Substitutions in a minibinder against an FCP1 homology domain-containing protein

The target is an FCP1 homology domain-containing protein from Oxalobacteraceae.

Target sequence: MRVILALDFDGVLHSIHGAAFEHLRRFESILRQFPEVDVVVSSSWRETYAWEDILSYFSKDLHPRFIGPTPVLSVDSQQYPAHVRYLEIRKFLADSGRDPHRWIALDDDVSLFPPMCGELVLCDAKKGLDAATARLLRKRLWQLQKIGT

Starting binder sequence: DEILREVERLLREAKRLFRRLIREDKLGDLFQIHRRLKRKILELRERVKGRPVKSLYRYFRDRGSGSLVFKLRVYFVDDRGRDRVKRLRVREN

This is the structural model for those sequences.
Amino acid sequence: MRVILALDFDGVLHSIHGAAFEHLRRFESILRQFPEVDVVVSSSWRETYAWEDILSYFSKDLHPRFIGPTPVLSVDSQQYPAHVRYLEIRKFLADSGRDPHRWIALDDDVSLFPPMCGELVLCDAKKGLDAATARLLRKRLWQLQKIGT
Amino acid sequence: DEILREVERLLREAKRLFRRLIREDKLGDLFQIHRRLKRKILELRERVKGRPVKSLYRYFRDRGSGSLVFKLRVYFVDDRGRDRVKRLRVREN
């Protein structure tokens, strides 16, 4: 089974103070290094832009690697949402018949995931996917690749 | 209630930001909206010094009207220890 990377945009592909998509090339370089990784888009952008518009930001050779958005879960409770982004990613995996243990989330908001979520590679929103976080992401992807068939 | 007042302030600031971007015809660059809102959320979290605050926001196009709709929900625990949510919904028109 291929590895799933759940990709957020804001605070990941660009910092909150930086230029739009300033880390896009770095992210794409990582995808090229790990050809068995598919991307699912978890960003709130998936609710605003059509899928084709989202794809248009990425290099055309990588478009087949982008397999769709995560489902949007409605939370109408008066209580704190229980890890809503995590649940959206988990629903995608279940709905697509993919391995629930072979995925990474690249995201800047820890509050949307369970405490100590091992699948989360957390960006600092002020930096995004900087060199240190990219090195951690590469390490995690390499580890997941080794435990696959 | 200090955190309640700070959350209500965030909602007012987010509404004002969205209305300004509409007036300035800058809604075509969704990156600017998302980044500026994210900054305001992080500023709130700093002001409340790590008290639990979660935010969910969405922008979508209403299929009937084509209008952009902005929704923001902020979940927090107030000074009495009660779980609270405050909601904002703003339309382009």

All structures and binding effects described here are computed predictions, and none has been measured.

1. Binder R58, in the first strand, lies against target E47, forms a salt bridge with it and hydrogen-bonds to the backbone of target L73. What does R58M do to the starting design?

Result: It is expected to reduce affinity greatly, so the starting design remains the current lead. The mutant cannot be placed reliably on the target. Methionine is long and flexible like arginine but has no charge or hydrogen-bond donor, which suggests that the polar tip matters here.

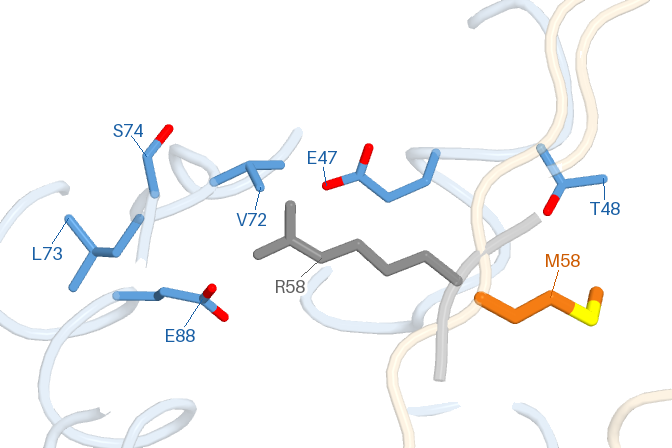
R58M, with the old side chain in gray, the new one in orange and target residues, including E47, L73 and E88, in blue. Only one of the repeated predictions is pictured each time, with dashes for its possible hydrogen bonds; the text follows the consensus of the predictions, so the two can differ.

2. R58W puts a large aromatic ring in place of the same arginine, beside target E47 and L73. How does this mutant compare with the current lead?

Result: Reduced affinity is expected, though the loss is smaller than with methionine, and the substitution is dropped. The binding pose is again uncertain. Tryptophan offers a broad surface and a hydrogen-bond donor, but these probably cannot make up for the salt bridge.

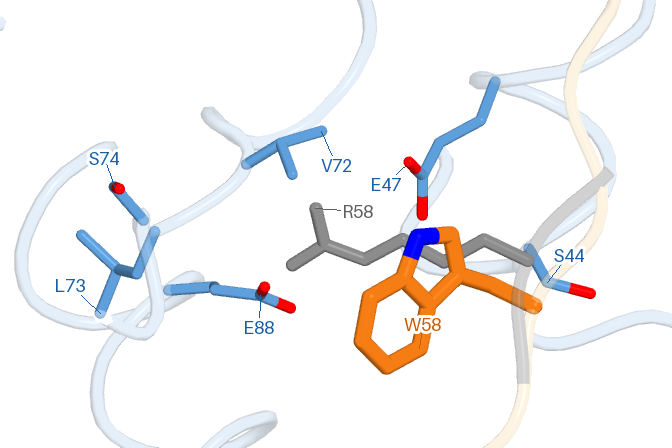
R58W near target E47, V72, L73 and E88.

3. Binder F60, further along the first strand, only grazes target E47 and T48. What follows when F60Y adds a hydroxyl to the ring?

Result: Affinity is expected to stay about the same, and F60 is kept. The tyrosine just brushes target E47, so its hydroxyl apparently finds no useful partner. Elsewhere, binder V85 loses its packing against target Q78.

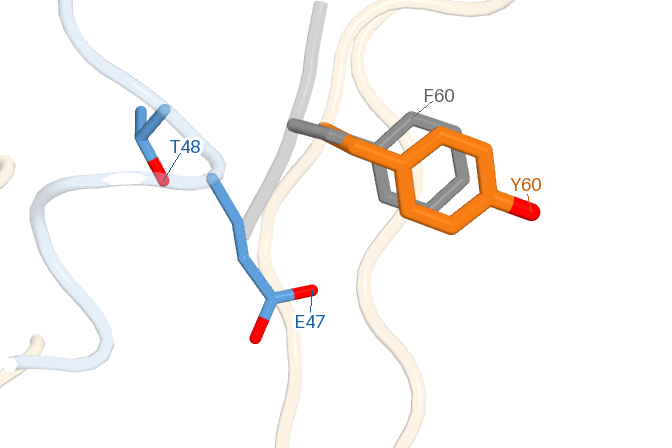
F60Y beside target E47 and T48.

4. R58P/R87S replaces both the arginine that engages target E47 and L73 and a third-strand arginine that skims target D76, S77 and Q78. How does the pair fare?

Result: The pair is expected to reduce affinity sharply and is discarded. No dependable pose emerges. Proline removes the charge and fits poorly in most strands, so R58P is a plausible cause, although its effect cannot be separated from that of R87S.

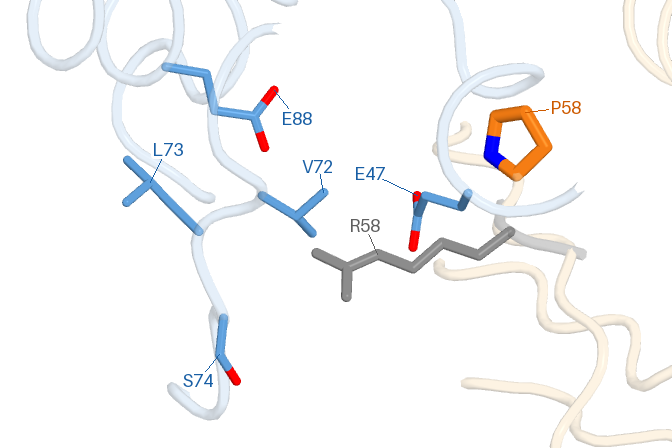
R58P, with the mutant laid onto the earlier design's pose, near target E47, L73 and E88.

5. Binder K54, in the first strand, touches target Y80, P81 and S111 and hydrogen-bonds to the P81 backbone. Binder R73, in the second strand, rests on target V75 and bonds to its backbone. What is the effect of K54V/R73Y?

Result: This mutant is expected to enhance affinity and becomes the current lead. The valine meets target Y80 and the tyrosine meets target V75, while both hydrogen bonds disappear. Uncharged side chains may suit these largely nonpolar loop residues better, but neither substitution can be credited alone.

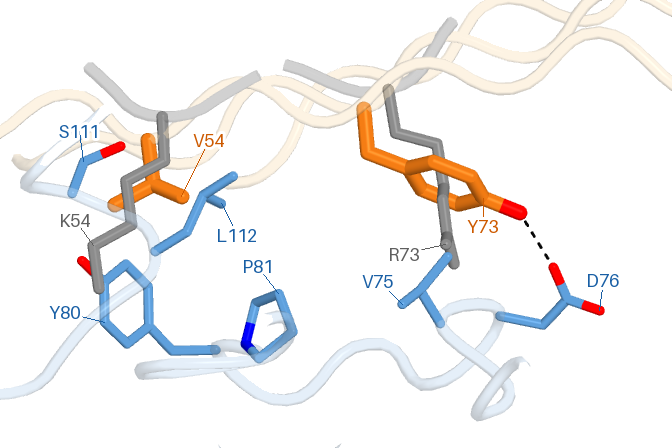
K54V/R73Y with target V75, D76, Y80, P81 and S111.

6. Binder Y75, in the second strand, sits against target Y80 and P81. What happens with Y75W?

Result: Enhanced affinity is expected, and Y75W is carried forward. The tryptophan keeps both contacts, reaches target V75 and hydrogen-bonds to the backbone of target Q79. A more hydrophobic ring probably suits this patch of valine, tyrosine and proline; how much the hydrogen bond adds is unclear.

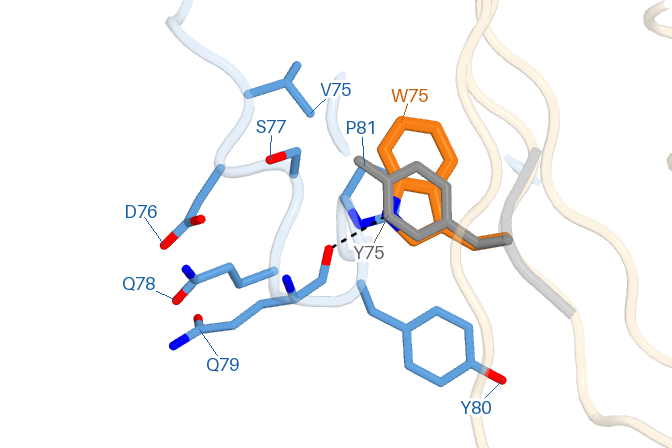
Y75W against the target loop from V75 to P81.

7. In the binder's second helix, R35 and R39 both touch target I16 and hydrogen-bond to its backbone, and R35 also bonds to the backbone of target G18. What does R35H/R39A do?

Result: It is expected to reduce affinity, so both arginines stay. The histidine keeps the contacts with target I16 but loses the bond to G18, and the alanine hardly reaches I16. A looser hold on this loop's backbone is the likely cause, and either substitution could contribute.

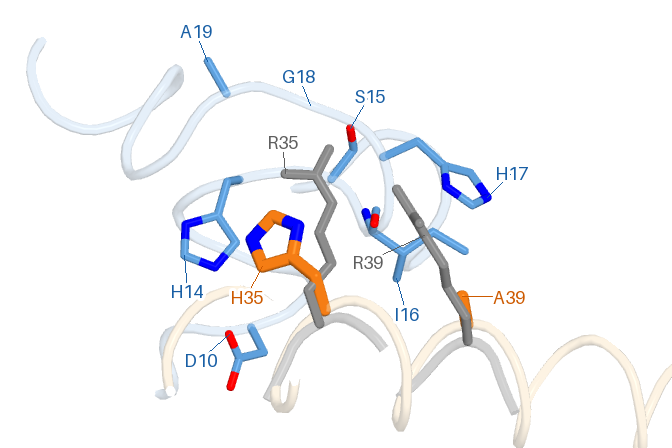
R35H/R39A beside target I16, H17 and G18.

8. Binder F31, also in the second helix, nestles among target H14, A20 and W45. How does F31A compare with the current lead?

Result: A large reduction in affinity is expected, and the mutant is set aside. Of the phenylalanine's partners, alanine keeps only target W45. Binder R35 now touches target H14, but that seems a poor replacement for a ring that fills the space between these residues.

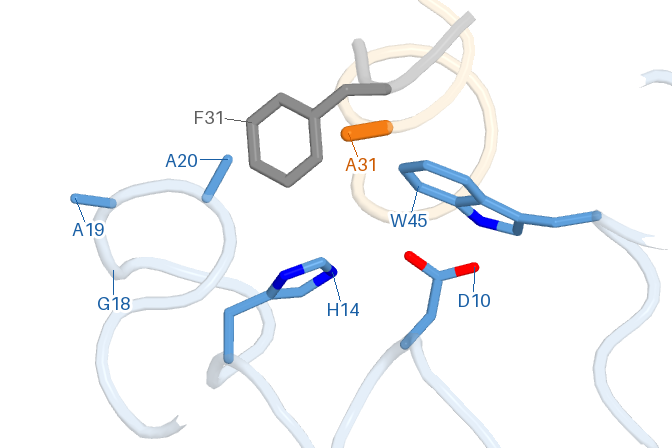
F31A among target H14, A20 and W45.

9. Binder V85, in the third strand, makes only glancing contact with target Q79. Does V85A alter the prediction?

Result: Essentially no change in affinity is expected, and V85 stays. The alanine settles against target Q78. This position seems to lie at the rim of the interface, where a smaller side chain costs little.

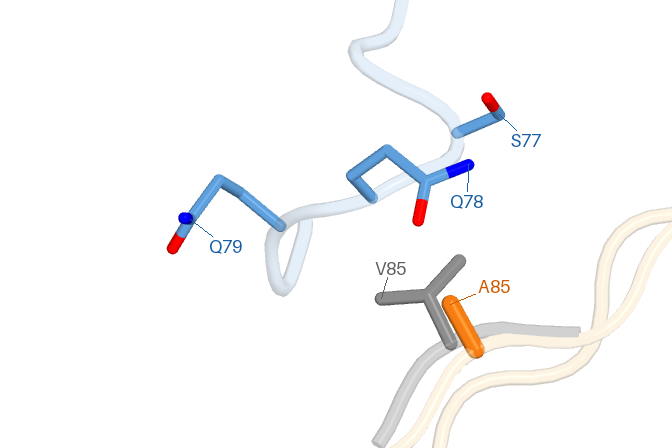
V85A near target S77, Q78 and Q79.

10. Binder L56, in the first strand, contacts target V75 and V84. What comes of L56S?

Result: The substitution is expected to reduce affinity severely and is not kept. The serine touches target Y80 and hydrogen-bonds to it but leaves both valines, while binder W75 loses its packing on target V75 and P81. Leucine probably holds together a hydrophobic cluster that a small polar residue cannot support.

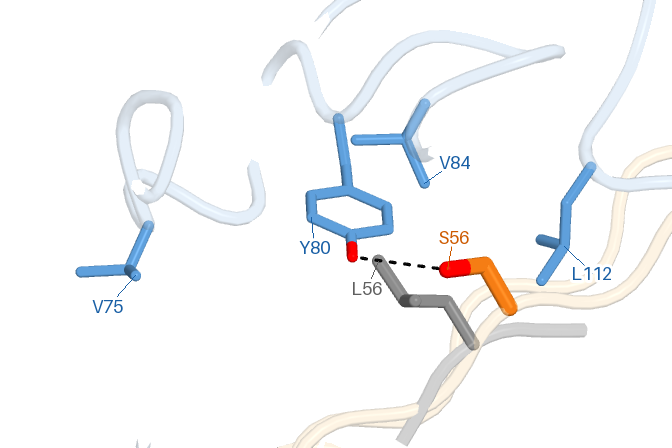
L56S with target V75, Y80, V84 and L112.

11. Binder E46, in the second helix, has no lasting contact with the target. What does shortening it with E46D do?

Result: Expected affinity is about unchanged, and the current lead stands. The aspartate keeps the negative charge and only grazes target K126, presumably too lightly to matter.

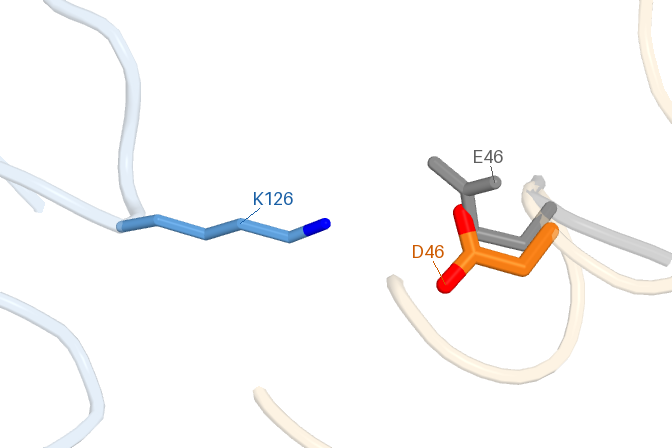
E46D near target K126.

12. Binder Y59, in the first strand, leans on target T48 and hydrogen-bonds to it through its own backbone. How does Y59L fare?

Result: It is expected to enhance affinity greatly, and this mutant becomes the current lead. The leucine keeps those contacts and adds a backbone-to-backbone hydrogen bond with target T48. New bonds also join the binder F31 backbone to target Y49 and binder H34 to target T48. The more compact nonpolar side chain may let both strand and helix sit closer to the target.

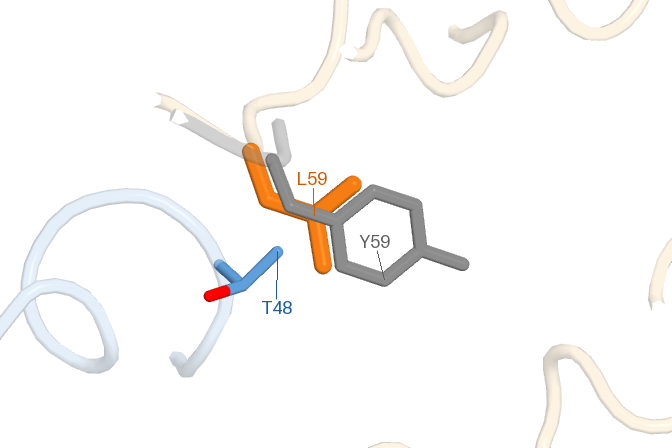
Y59L beside target T48.

13. Binder W75 now covers target V75, Y80 and P81. What happens when W75F makes the ring smaller?

Result: Affinity is expected to hold roughly steady, and W75 is retained. The phenylalanine keeps target Y80 and P81 and trades V75 for Q78 and Q79. This suggests that a hydrophobic aromatic face matters more here than tryptophan's size or its ability to donate a hydrogen bond.

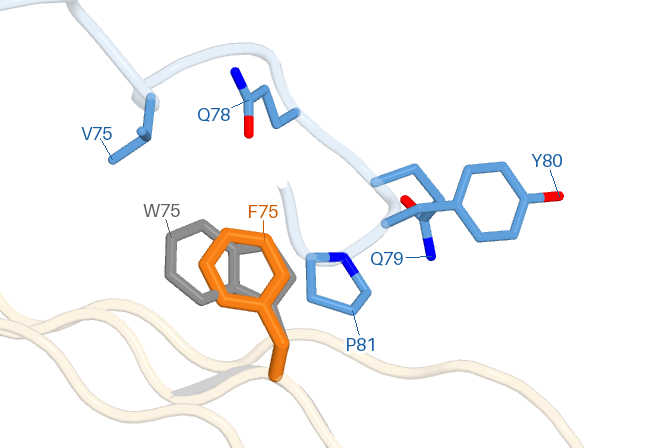
W75F with target V75, Q78, Q79, Y80 and P81.

14. Binder H34, in the second helix, hydrogen-bonds to target S44 and T48 and lies against target S44 and W45. What is the effect of H34I?

Result: The mutant is expected to reduce affinity, so H34 remains. The isoleucine touches target D10 and W45, but its side chain cannot form hydrogen bonds. Their loss probably explains the outcome, even though binder Y57 gains a bond to target D10.

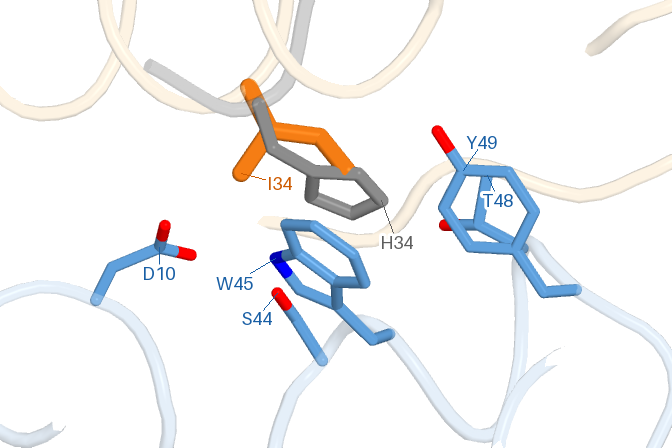
H34I among target D10, S44, W45 and T48.

15. Binder L59 rests on target T48 and bonds to it through the backbone. How does L59T compare?

Result: Here a reduction in affinity is expected, and leucine is kept. The threonine's backbone still bonds to target T48, but the packing and the backbone-to-backbone bond are gone, as is the bond from binder F31 to target Y49. Threonine may be too short and polar for a site where tyrosine seems too bulky.

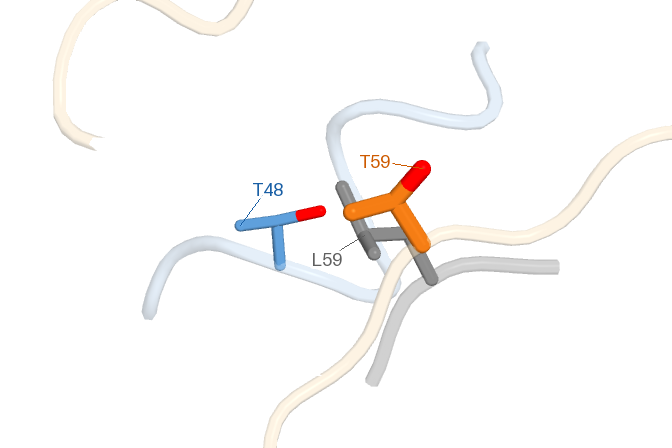
L59T beside target T48.

16. Binder R35 hydrogen-bonds to the backbones of target I16 and G18, while binder V53, in the first strand, just brushes target S111. What does R35H/V53L do?

Result: No appreciable shift in affinity is expected, and neither substitution is adopted. The histidine bonds to the target I16 backbone and touches I16 and H17; the leucine stays at the fringe of target S111. Since histidine is tolerated here, R39A is the likelier cause of the loss in mutant 7, though the backgrounds differ and it is never tested alone.

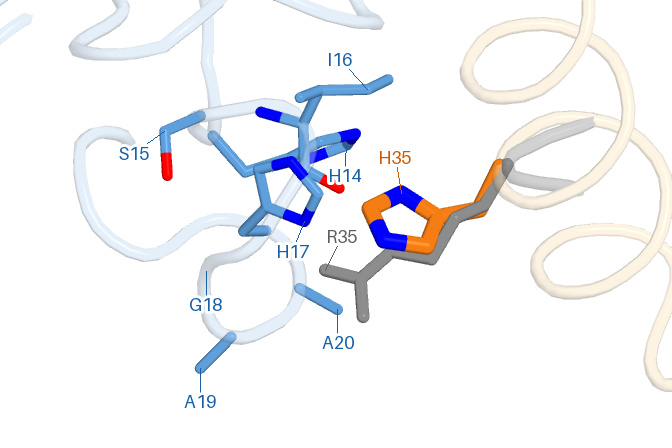
R35H beside the target loop from H14 to A20.

17. Binder L42, in the second helix, touches target I16. Binder Y57, in the first strand, lies against target S44 and hydrogen-bonds to it. What follows from L42Y/Y57M?

Result: Together they are expected to reduce affinity, and the current lead is unchanged. The new tyrosine touches target I16 and A125 and hydrogen-bonds to target D108, and binder K38 gains a salt bridge to target D8. The methionine, however, scarcely reaches target S44. That loss, or the cost of burying polar groups, may outweigh the gains; the contacts alone do not settle it.

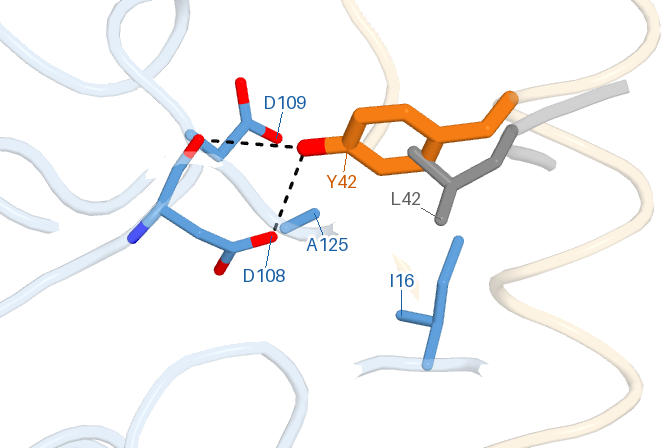
L42Y with target I16, D108, D109 and A125.

18. Binder V54 now touches target S111. Binder R58, although close to the positive target R46, forms salt bridges with target E47 and E88 and bonds to the backbone of target L73. What is the effect of V54K/R58E?

Result: A steep reduction in affinity is expected, and the mutant is rejected. The lysine touches target Y80 and S111. The glutamate loses the salt bridges and the backbone bond and puts a negative charge beside target E47. Charge reversal is the likely main cause, in line with the other substitutions at position 58, though V54K may contribute.

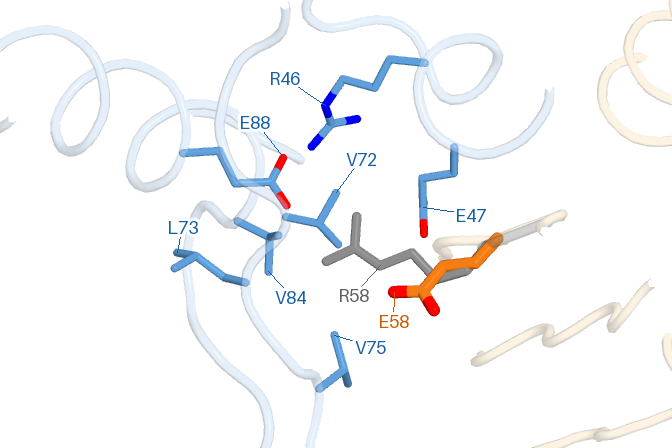
R58E near target R46, E47, L73 and E88.

The best design overall is mutant 12, which carries K54V/Y59L/R73Y/Y75W. These substitutions are expected to enhance affinity greatly over the starting design, and the interface is predicted with confidence.

Final binder sequence: DEILREVERLLREAKRLFRRLIREDKLGDLFQIHRRLKRKILELRERVKGRPVVSLYRLFRDRGSGSLVFKLYVWFVDDRGRDRVKRLRVREN

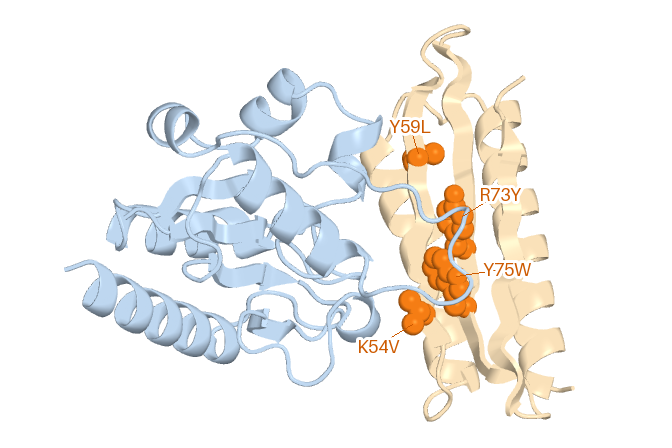
The whole final complex, with the target in pale blue, the binder in pale orange and the side chains that differ from the start as orange spheres.

Along the binder's strands, the predictions favor arginine at 58 facing target E47 and E88, leucine at 56 against target V75 and V84, and leucine at 59, where the backbone pairs with target T48. They also favor tryptophan or phenylalanine at 75 over target Y80 and P81, and valine at 54 together with tyrosine at 73. On the second helix, they favor phenylalanine at 31 among target H14, A20 and W45, a hydrogen-bonding histidine at 34 near target S44 and T48, and probably arginine at 39 to reach the target I16 backbone. Binder positions 35, 46, 53, 60 and 85 tolerate the substitutions tried. The predictions argue against removing or reversing the charge at 58, putting small residues at 31 or 56, using isoleucine at 34, placing tyrosine or threonine at 59, or combining L42Y with Y57M.